# Shaping a nanobody against a RelE/StbE toxin

The starting design is a 123-residue nanobody (VHH) that sits against a largely helical face of a bacterial RelE/StbE replicon stabilization toxin. Structures and outcomes alike come from computer prediction rather than laboratory measurement.

Target sequence: MSKDNTHKITWTNKAQKDLRKIPINNVKQILIKIDELEHPRNKWSKKIEKLAKHQYDYRMRVGNYRVMFDLNKTAKIVHIEKIGKRDGNTY

Starting nanobody: QVQLVESGGGLVQAGGSLRLSCAASGSGFYPVRAGWYRQAPGKERELVAAIRGNGGINYADSVKGRFTISRDNAKNTVYLQMNSLKPEDTAVYYCNFKVWRLGSPRISKGAYWGKGTPVTVSS

Structure prediction before any mutation:
Amino acid sequence: MSKDNTHKITWTNKAQKDLRKIPINNVKQILIKIDELEHPRNKWSKKIEKLAKHQYDYRMRVGNYRVMFDLNKTAKIVHIEKIGKRDGNTY
Amino acid sequence: QVQLVESGGGLVQAGGSLRLSCAASGSGFYPVRAGWYRQAPGKERELVAAIRGNGGINYADSVKGRFTISRDNAKNTVYLQMNSLKPEDTAVYYCNFKVWRLGSPRISKGAYWGKGTPVTVSS
Repeated sequence: MSKDNTHKITWTNKAQKDLRKIPINNVKQILIKIDELEHPRNKWSKKIEKLAKHQYDYRMRVGNYRVMFDLNKTAKIVHIEKIGKRDGNTY
Repeated sequence: QVQLVESGGGLVQAGGSLRLSCAASGSGFYPVRAGWYRQAPGKERELVAAIRGNGGINYADSVKGRFTISRDNAKNTVYLQMNSLKPEDTAVYYCNFKVWRLGSPRISKGAYWGKGTPVTVSS
């Protein structure tokens, strides 16, 4: 069996609605980065932060956008929870 | 719906060159990987070259240094420049696109294949 540690990407309804509000060039970049999550690494890039005491496991930066996701290594699932813009929601 | 149109195959003398093209058309999809596979009679389909959305490129060892993959993101088109062709390169060449589809209400992954374009390299 040649498939090793490939994870399935799943999406909340919220995350799907969030994507539809985002300009197409940003959607393209976000989807490329999400595709890379299918192959989890022992060391995440500096753009991915593990969140402590939070309802989501991780936050990934893509330009001015943030992708919130959960990782289940046992089930091999990456669950995309929401996608938001950094600006006014950060401060 | 994604439709793939391949072109550029044909007959060529050993040592010659060909350039394959594959254009993906349709709406509501976002490519994350594109590439070329080939299948000679009696053999399994094998990867020739692939290019990822982040720009990462993979080649089969048998074509390194002779083949070059490139992509035009604006046209959703992938190219394979095939130089120094050998009779062993004779095969049907298939393009492949892996995409995200933003269907309503569901986002999903899709993999799409061209019908194939024959390449024959004569001695």

Residues are numbered sequentially along each chain, not by an antibody scheme. In the nanobody's CDR1, Y30 lies against target I24, V27, K28 and L31, and V32 against target I32 and D35. In CDR2, N54 hydrogen-bonds to target E36.

In CDR3, W100 packs against target I9, W11 and L31 and hydrogen-bonds to the L31 backbone. I107 rests on target W11 and Q16, the backbones of G103 and I107 hydrogen-bond to target R20 and Q16 respectively, and K109 forms salt bridges with target D35 and E38.

Every substitution is made in the nanobody and compared with the current lead, the best design up to that step.

## Step 1: I107T

In CDR3, I107 packs against target W11 and Q16. What happens with a smaller, polar threonine?

Prediction: Computed binding goes down sharply, and no reliable pose emerges. In this version of the loop, isoleucine's hydrophobic bulk may be needed against W11. The starting design remains the current lead.

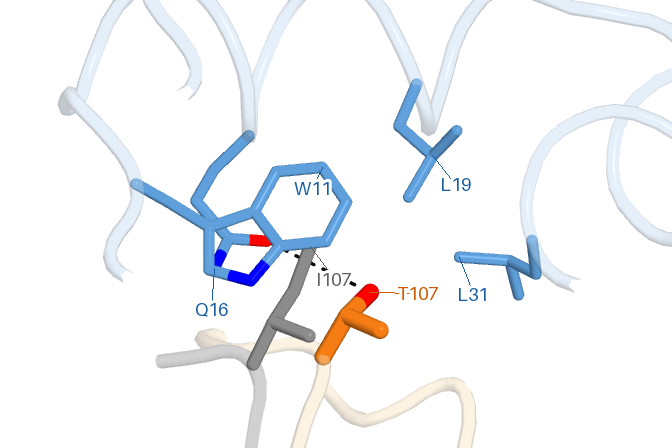
I107T beside target W11, Q16, L19 and L31, with the old side chain gray, the new one orange and the target's residues blue. Dashes in these pictures mark polar contacts in a single prediction; some don't hold up in repeat predictions, and the text doesn't count them.

## Step 2: R106K

R106 in CDR3 only grazes target Q16 and R20. How does lysine, also positively charged, compare?

Prediction: Computed binding holds steady. Lysine brushes the same residues, suggesting that arginine's guanidinium group adds little here. R106 stays.

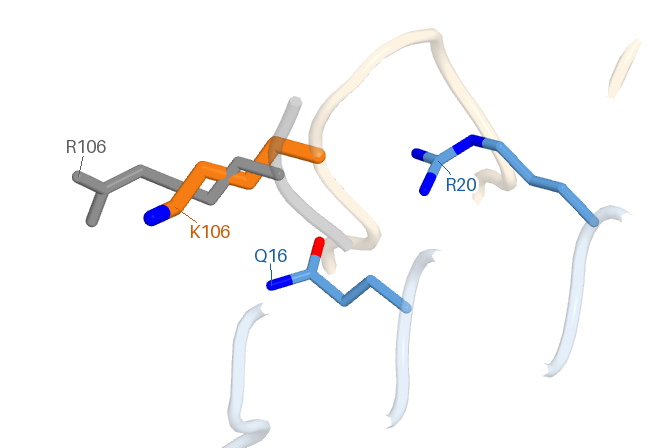
R106K near target Q16 and R20.

## Step 3: Y30V

The ring of Y30 in CDR1 covers target I24, V27, K28 and L31. What does a compact valine do?

Prediction: The modelled interaction gets stronger, and Y30V joins the current lead. Valine touches only K28 and L31, and the G103 backbone loses its hydrogen bond to target R20. Since contacts shrink, the gain may reflect an easier fit against the helix.

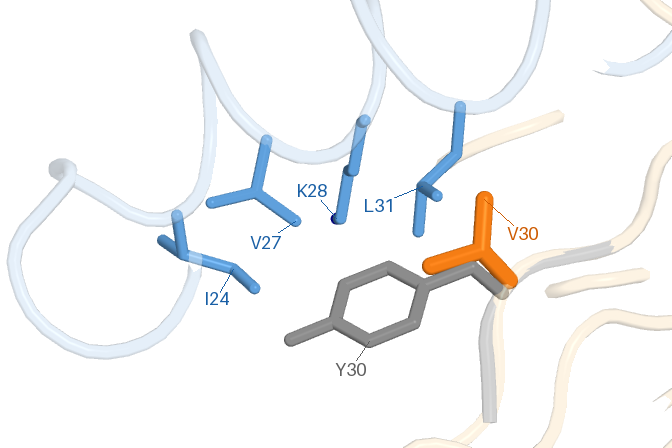
Y30V with target I24, V27, K28 and L31.

## Step 4: S104P, P105T and I107T

In the current lead's CDR3, S104 skims target R20 and the P105 backbone hydrogen-bonds to it. I107 packs against target W11, Q16 and L19, with a backbone hydrogen bond to Q16. How does changing all three play out?

Prediction: The combination is predicted to boost binding and is carried forward. P104 takes over the backbone bond to R20, while T105 only brushes Q16 and R20. T107 keeps its backbone bond, packs against W11 and L31, and adds hydrogen bonds to Q16 and R20. W100 gains packing on target I34 and D35, and L102 on target L31.

Moving the proline may reshape the loop to suit a threonine that fared badly in step 1, though no single substitution can be credited.

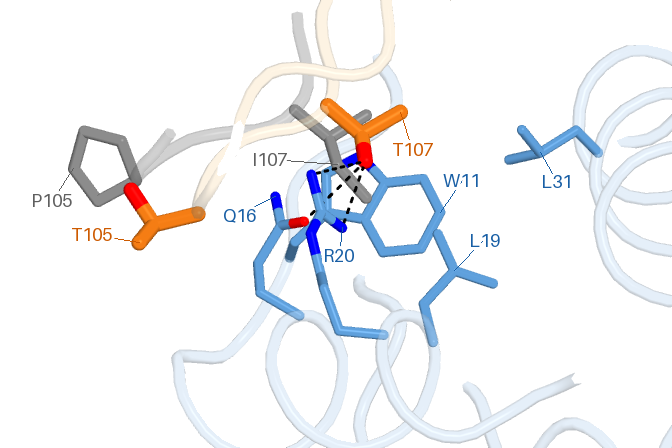
I107T and P105T among target W11, Q16, L19, R20 and L31.

## Step 5: V30L, T105Q and T107L

V30 touches target K28 and L31, and T105 grazes target Q16 and R20. T107 hydrogen-bonds to that same pair and packs against target W11 and L31. What follows from enlarging all three?

Prediction: The modelled interaction gets much weaker, with no dependable pose. Leucine lacks the T107 hydroxyl, and the added bulk may crowd the site, but these effects cannot be separated. The set is dropped.

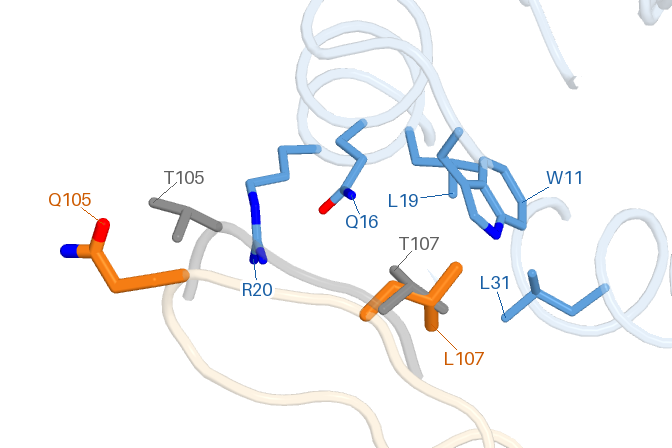
T107L and T105Q with target W11, Q16, L19, R20 and L31.

## Step 6: L102E

L102 in CDR3 rests on target V27 and L31. What is the effect of glutamate?

Prediction: Computed binding goes down steeply, and the model settles on no convincing pose. A charge against these hydrophobic residues would probably lose contact with water without gaining a partner. L102 is retained.

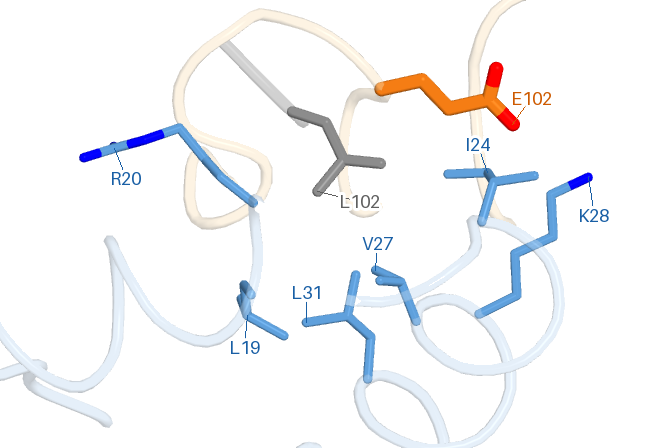
L102E amid target L19, R20, I24, V27, K28 and L31.

## Step 7: R33Y

R33 in CDR1 has no stable contact with the target. Does tyrosine make a difference?

Prediction: R33Y is predicted to boost binding and enters the current lead. Tyrosine makes no lasting contact either, while V30 and L102 lose their packing on target L31, and T107 on target W11. The contacts do not explain the gain, which may come from indirect support of the loops.

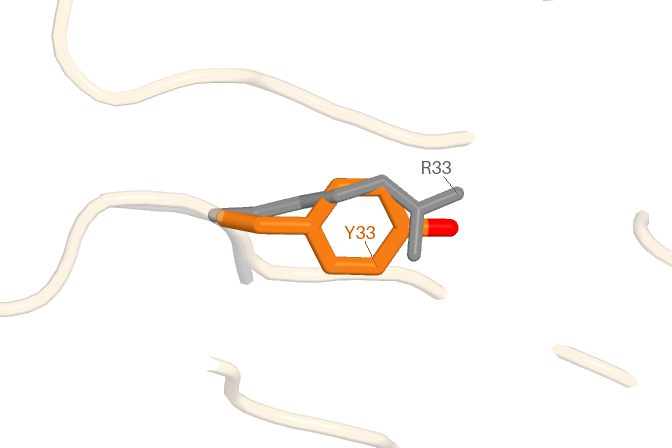
R33Y, with no target residue near enough to draw.

## Step 8: N58A

N58 in CDR2 makes no consistent target contact. What if it is trimmed to alanine?

Prediction: Computed binding is essentially unchanged. Alanine also stays clear, though V30 regains target L31. The amide seems dispensable, but the current lead keeps N58.

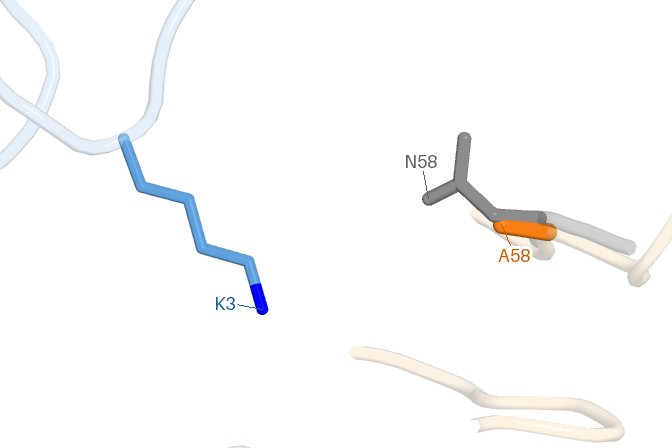
N58A with target K3.

## Step 9: A34Q

A34 in CDR1 does not engage the target. How does a longer, polar glutamine fare?

Prediction: The modelled interaction stays about level, so A34 remains. Glutamine finds no target partner. V30 regains target L31, and W100 trades its hydrogen bond to the L31 backbone for one to target D35, with no apparent net benefit.

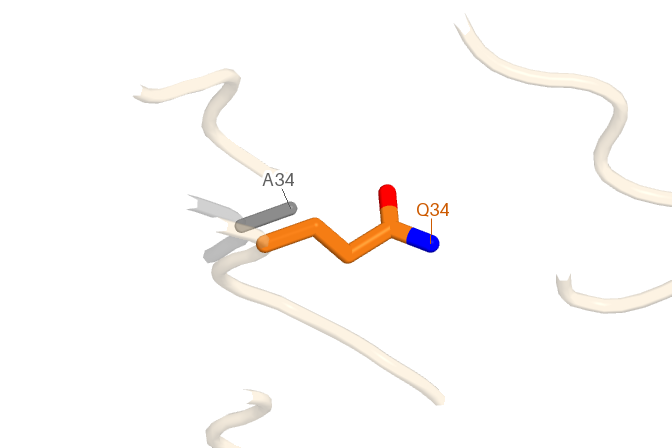
A34Q, with no target residue in drawing range.

## Step 10: V32R

V32 in CDR1 packs against target I32 and D35, close to target E38. What does arginine bring?

Prediction: V32R is predicted to diminish binding greatly and is discarded. Arginine forms salt bridges with D35 and E38, but the packing on I32 disappears. K109 loses its bridge to D35, and T107 its packing on target L31, despite some new contacts elsewhere. Arginine probably competes for acidic partners that K109 already serves, at the cost of a hydrophobic fit.

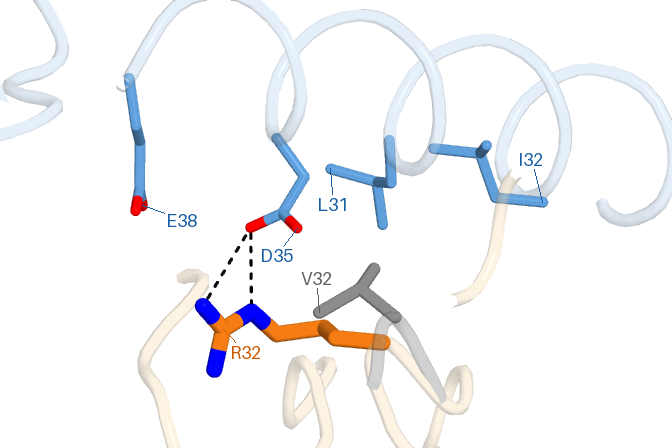
V32R facing target L31, I32, D35 and E38.

## Step 11: A34Q, R101N and S108T

A34 in CDR1 and R101 and S108 in CDR3 all lack steady target contacts. What happens when they change together?

Prediction: Computed binding hardly moves, and the set is not kept. V30 regains target L31, but none of the new side chains engages the target, which likely explains the tolerance.

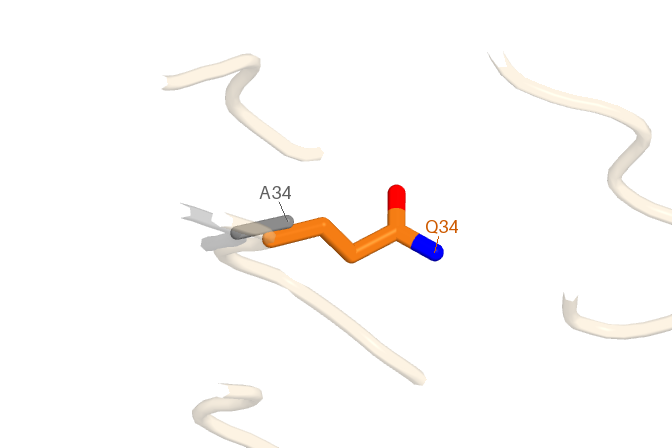
A34Q, with no target residue close enough to show.

## Step 12: P31W

The nanobody's P31, in CDR1, lightly touches target I32. How does a large tryptophan do there?

Prediction: The modelled interaction gets weaker, so P31 stays. Tryptophan makes no stable contact, although V30 regains target L31. Proline's rigidity may help position the neighbouring V30 and V32.

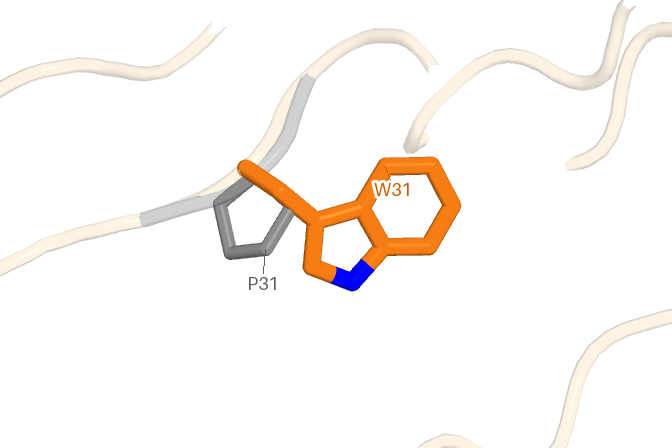
P31W, with no target residue near enough to appear.

## Step 13: R52D

R52 in CDR2 has no persistent target contact. What does reversing its charge do?

Prediction: Computed binding goes down drastically, and no trustworthy pose is found. No lost contact accounts for this, but aspartate may be repelled by the acidic patch around target E36. R52 is kept.

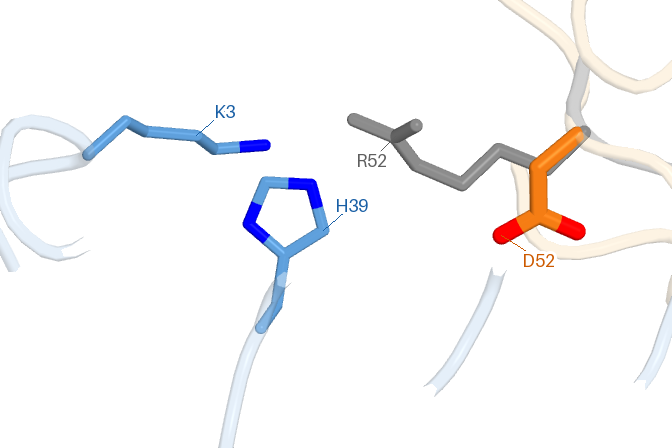
R52D laid onto the earlier design's pose, with target K3 and H39.

## Step 14: G56A, R101N and S108T

Like R101 and S108, G56 in CDR2 has no steady hold on the target. How does this trio of substitutions perform?

Prediction: The modelled interaction is much the same. The replacements also stay off the target, echoing step 11, and the current lead stands.

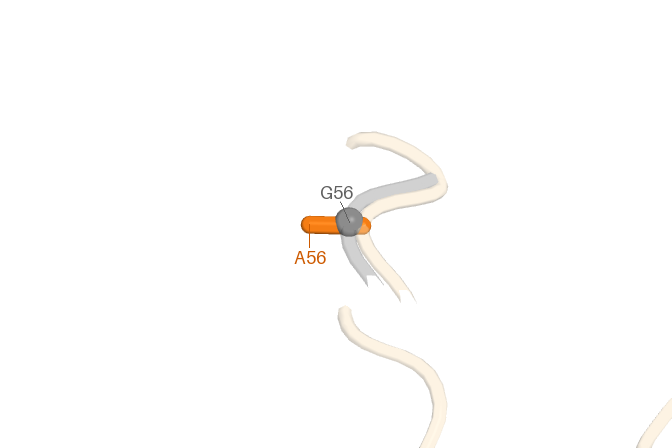
G56A, with no target residue close enough to draw.

## Step 15: R106Y

R106 now grazes only target Q16. What changes with an aromatic tyrosine?

Prediction: Computed binding stays roughly where it was, and tyrosine is not adopted. Y106 hydrogen-bonds to target R20 through its backbone, so the ring itself seems to contribute little.

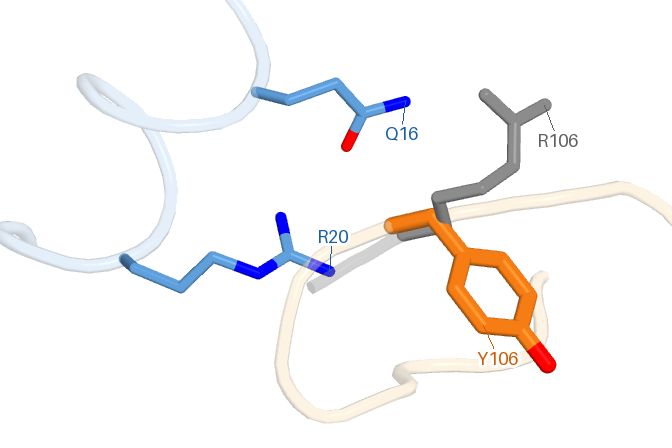
R106Y alongside target Q16 and R20.

## Step 16: R106N

Given the same light contact between R106 and target Q16, how does a short, neutral asparagine compare?

Prediction: Binding is predicted to remain similar, so R106 stays. N106 hydrogen-bonds to Q16, V30 packs against target L31, and L102 against target V27 and L31. With lysine and tyrosine also neutral, this position appears permissive.

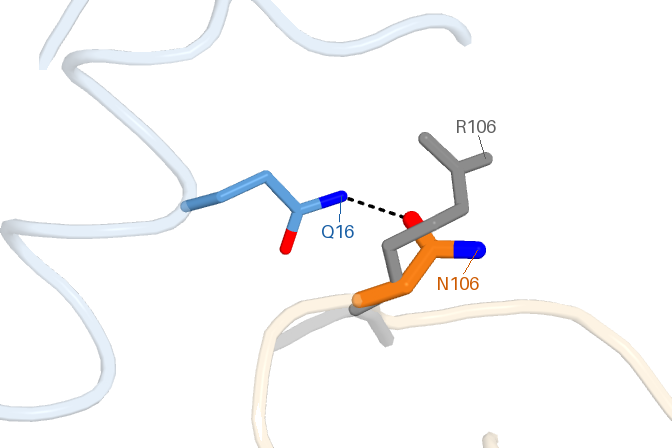
R106N next to target Q16.

## Step 17: V30L, T105K and T107G

V30 now touches target K28, and T105 skims target Q16 and R20. T107 packs against target L19 and L31, with its backbone bonded to Q16. What do leucine, lysine and glycine do in their places?

Prediction: The modelled interaction gets far weaker, and the set is rejected. L30 touches K28 and target I32, while V32 loses I32. K105 has no stable partner, and G107 makes only a backbone hydrogen bond to target W11. L102 now meets target I24 and K28, and R52 bonds to target H39.

Glycine may loosen the loop, but V30L also appears in step 5, so the cause remains unassigned.

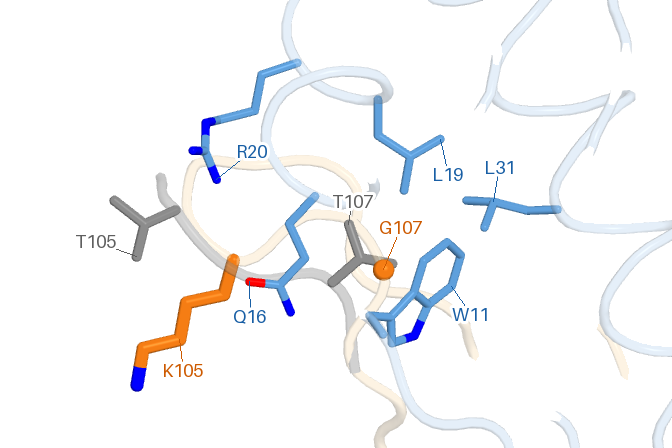
T107G and T105K with target W11, Q16, L19, R20 and L31.

## Step 18: N54V

N54 in CDR2 both touches and hydrogen-bonds to target E36. What is the result of a nonpolar valine?

Prediction: Computed binding is about even, and N54 remains. Valine keeps the packing but loses the hydrogen bond, while R52 gains a salt bridge to E36 that may compensate.

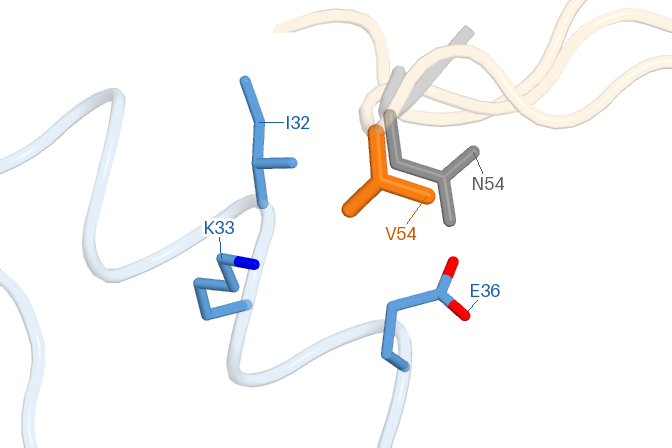
N54V near target I32, K33 and E36.

## The final design

The best design carries Y30V, R33Y, S104P, P105T and I107T. Its computed binding is far stronger than the starting design's, though its interface is modelled with only moderate confidence.

Final nanobody: QVQLVESGGGLVQAGGSLRLSCAASGSGFVPVYAGWYRQAPGKERELVAAIRGNGGINYADSVKGRFTISRDNAKNTVYLQMNSLKPEDTAVYYCNFKVWRLGPTRTSKGAYWGKGTPVTVSS

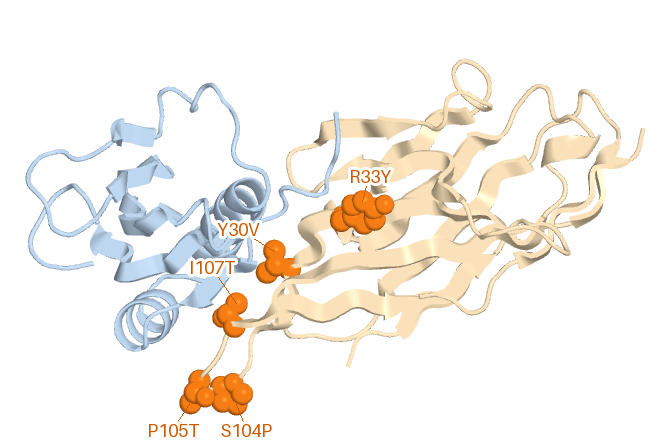
The final complex, with the target pale blue, the binder pale orange and side chains that differ from the start as orange spheres.

## What this target wants from a binder

The predictions favor hydrophobic cover for the patch around target W11 and L31. The nanobody's W100 sits there, although it is never varied, and position 102 does much better with leucine than glutamate. Compact valines at 30 and 32 suit target K28 and I32, with P31 between them. Tyrosine at 33 is favored for unclear reasons.

In CDR3, the predictions favor P104, T105 and T107 as a set, with backbone hydrogen bonds to target R20 and Q16, and T107 packed against target L19 and L31. On the acidic side, K109, also never varied, pairs with target D35 and E38, while position 54 meets target E36 with either asparagine or valine.

Nanobody positions 34, 56, 58, 101, 106 and 108 tolerate the substitutions tried. The models argue against acidic residues at 52 or 102, arginine at 32, tryptophan at 31, threonine at 107 in the original design, and the tested joint replacements of V30, T105 and T107.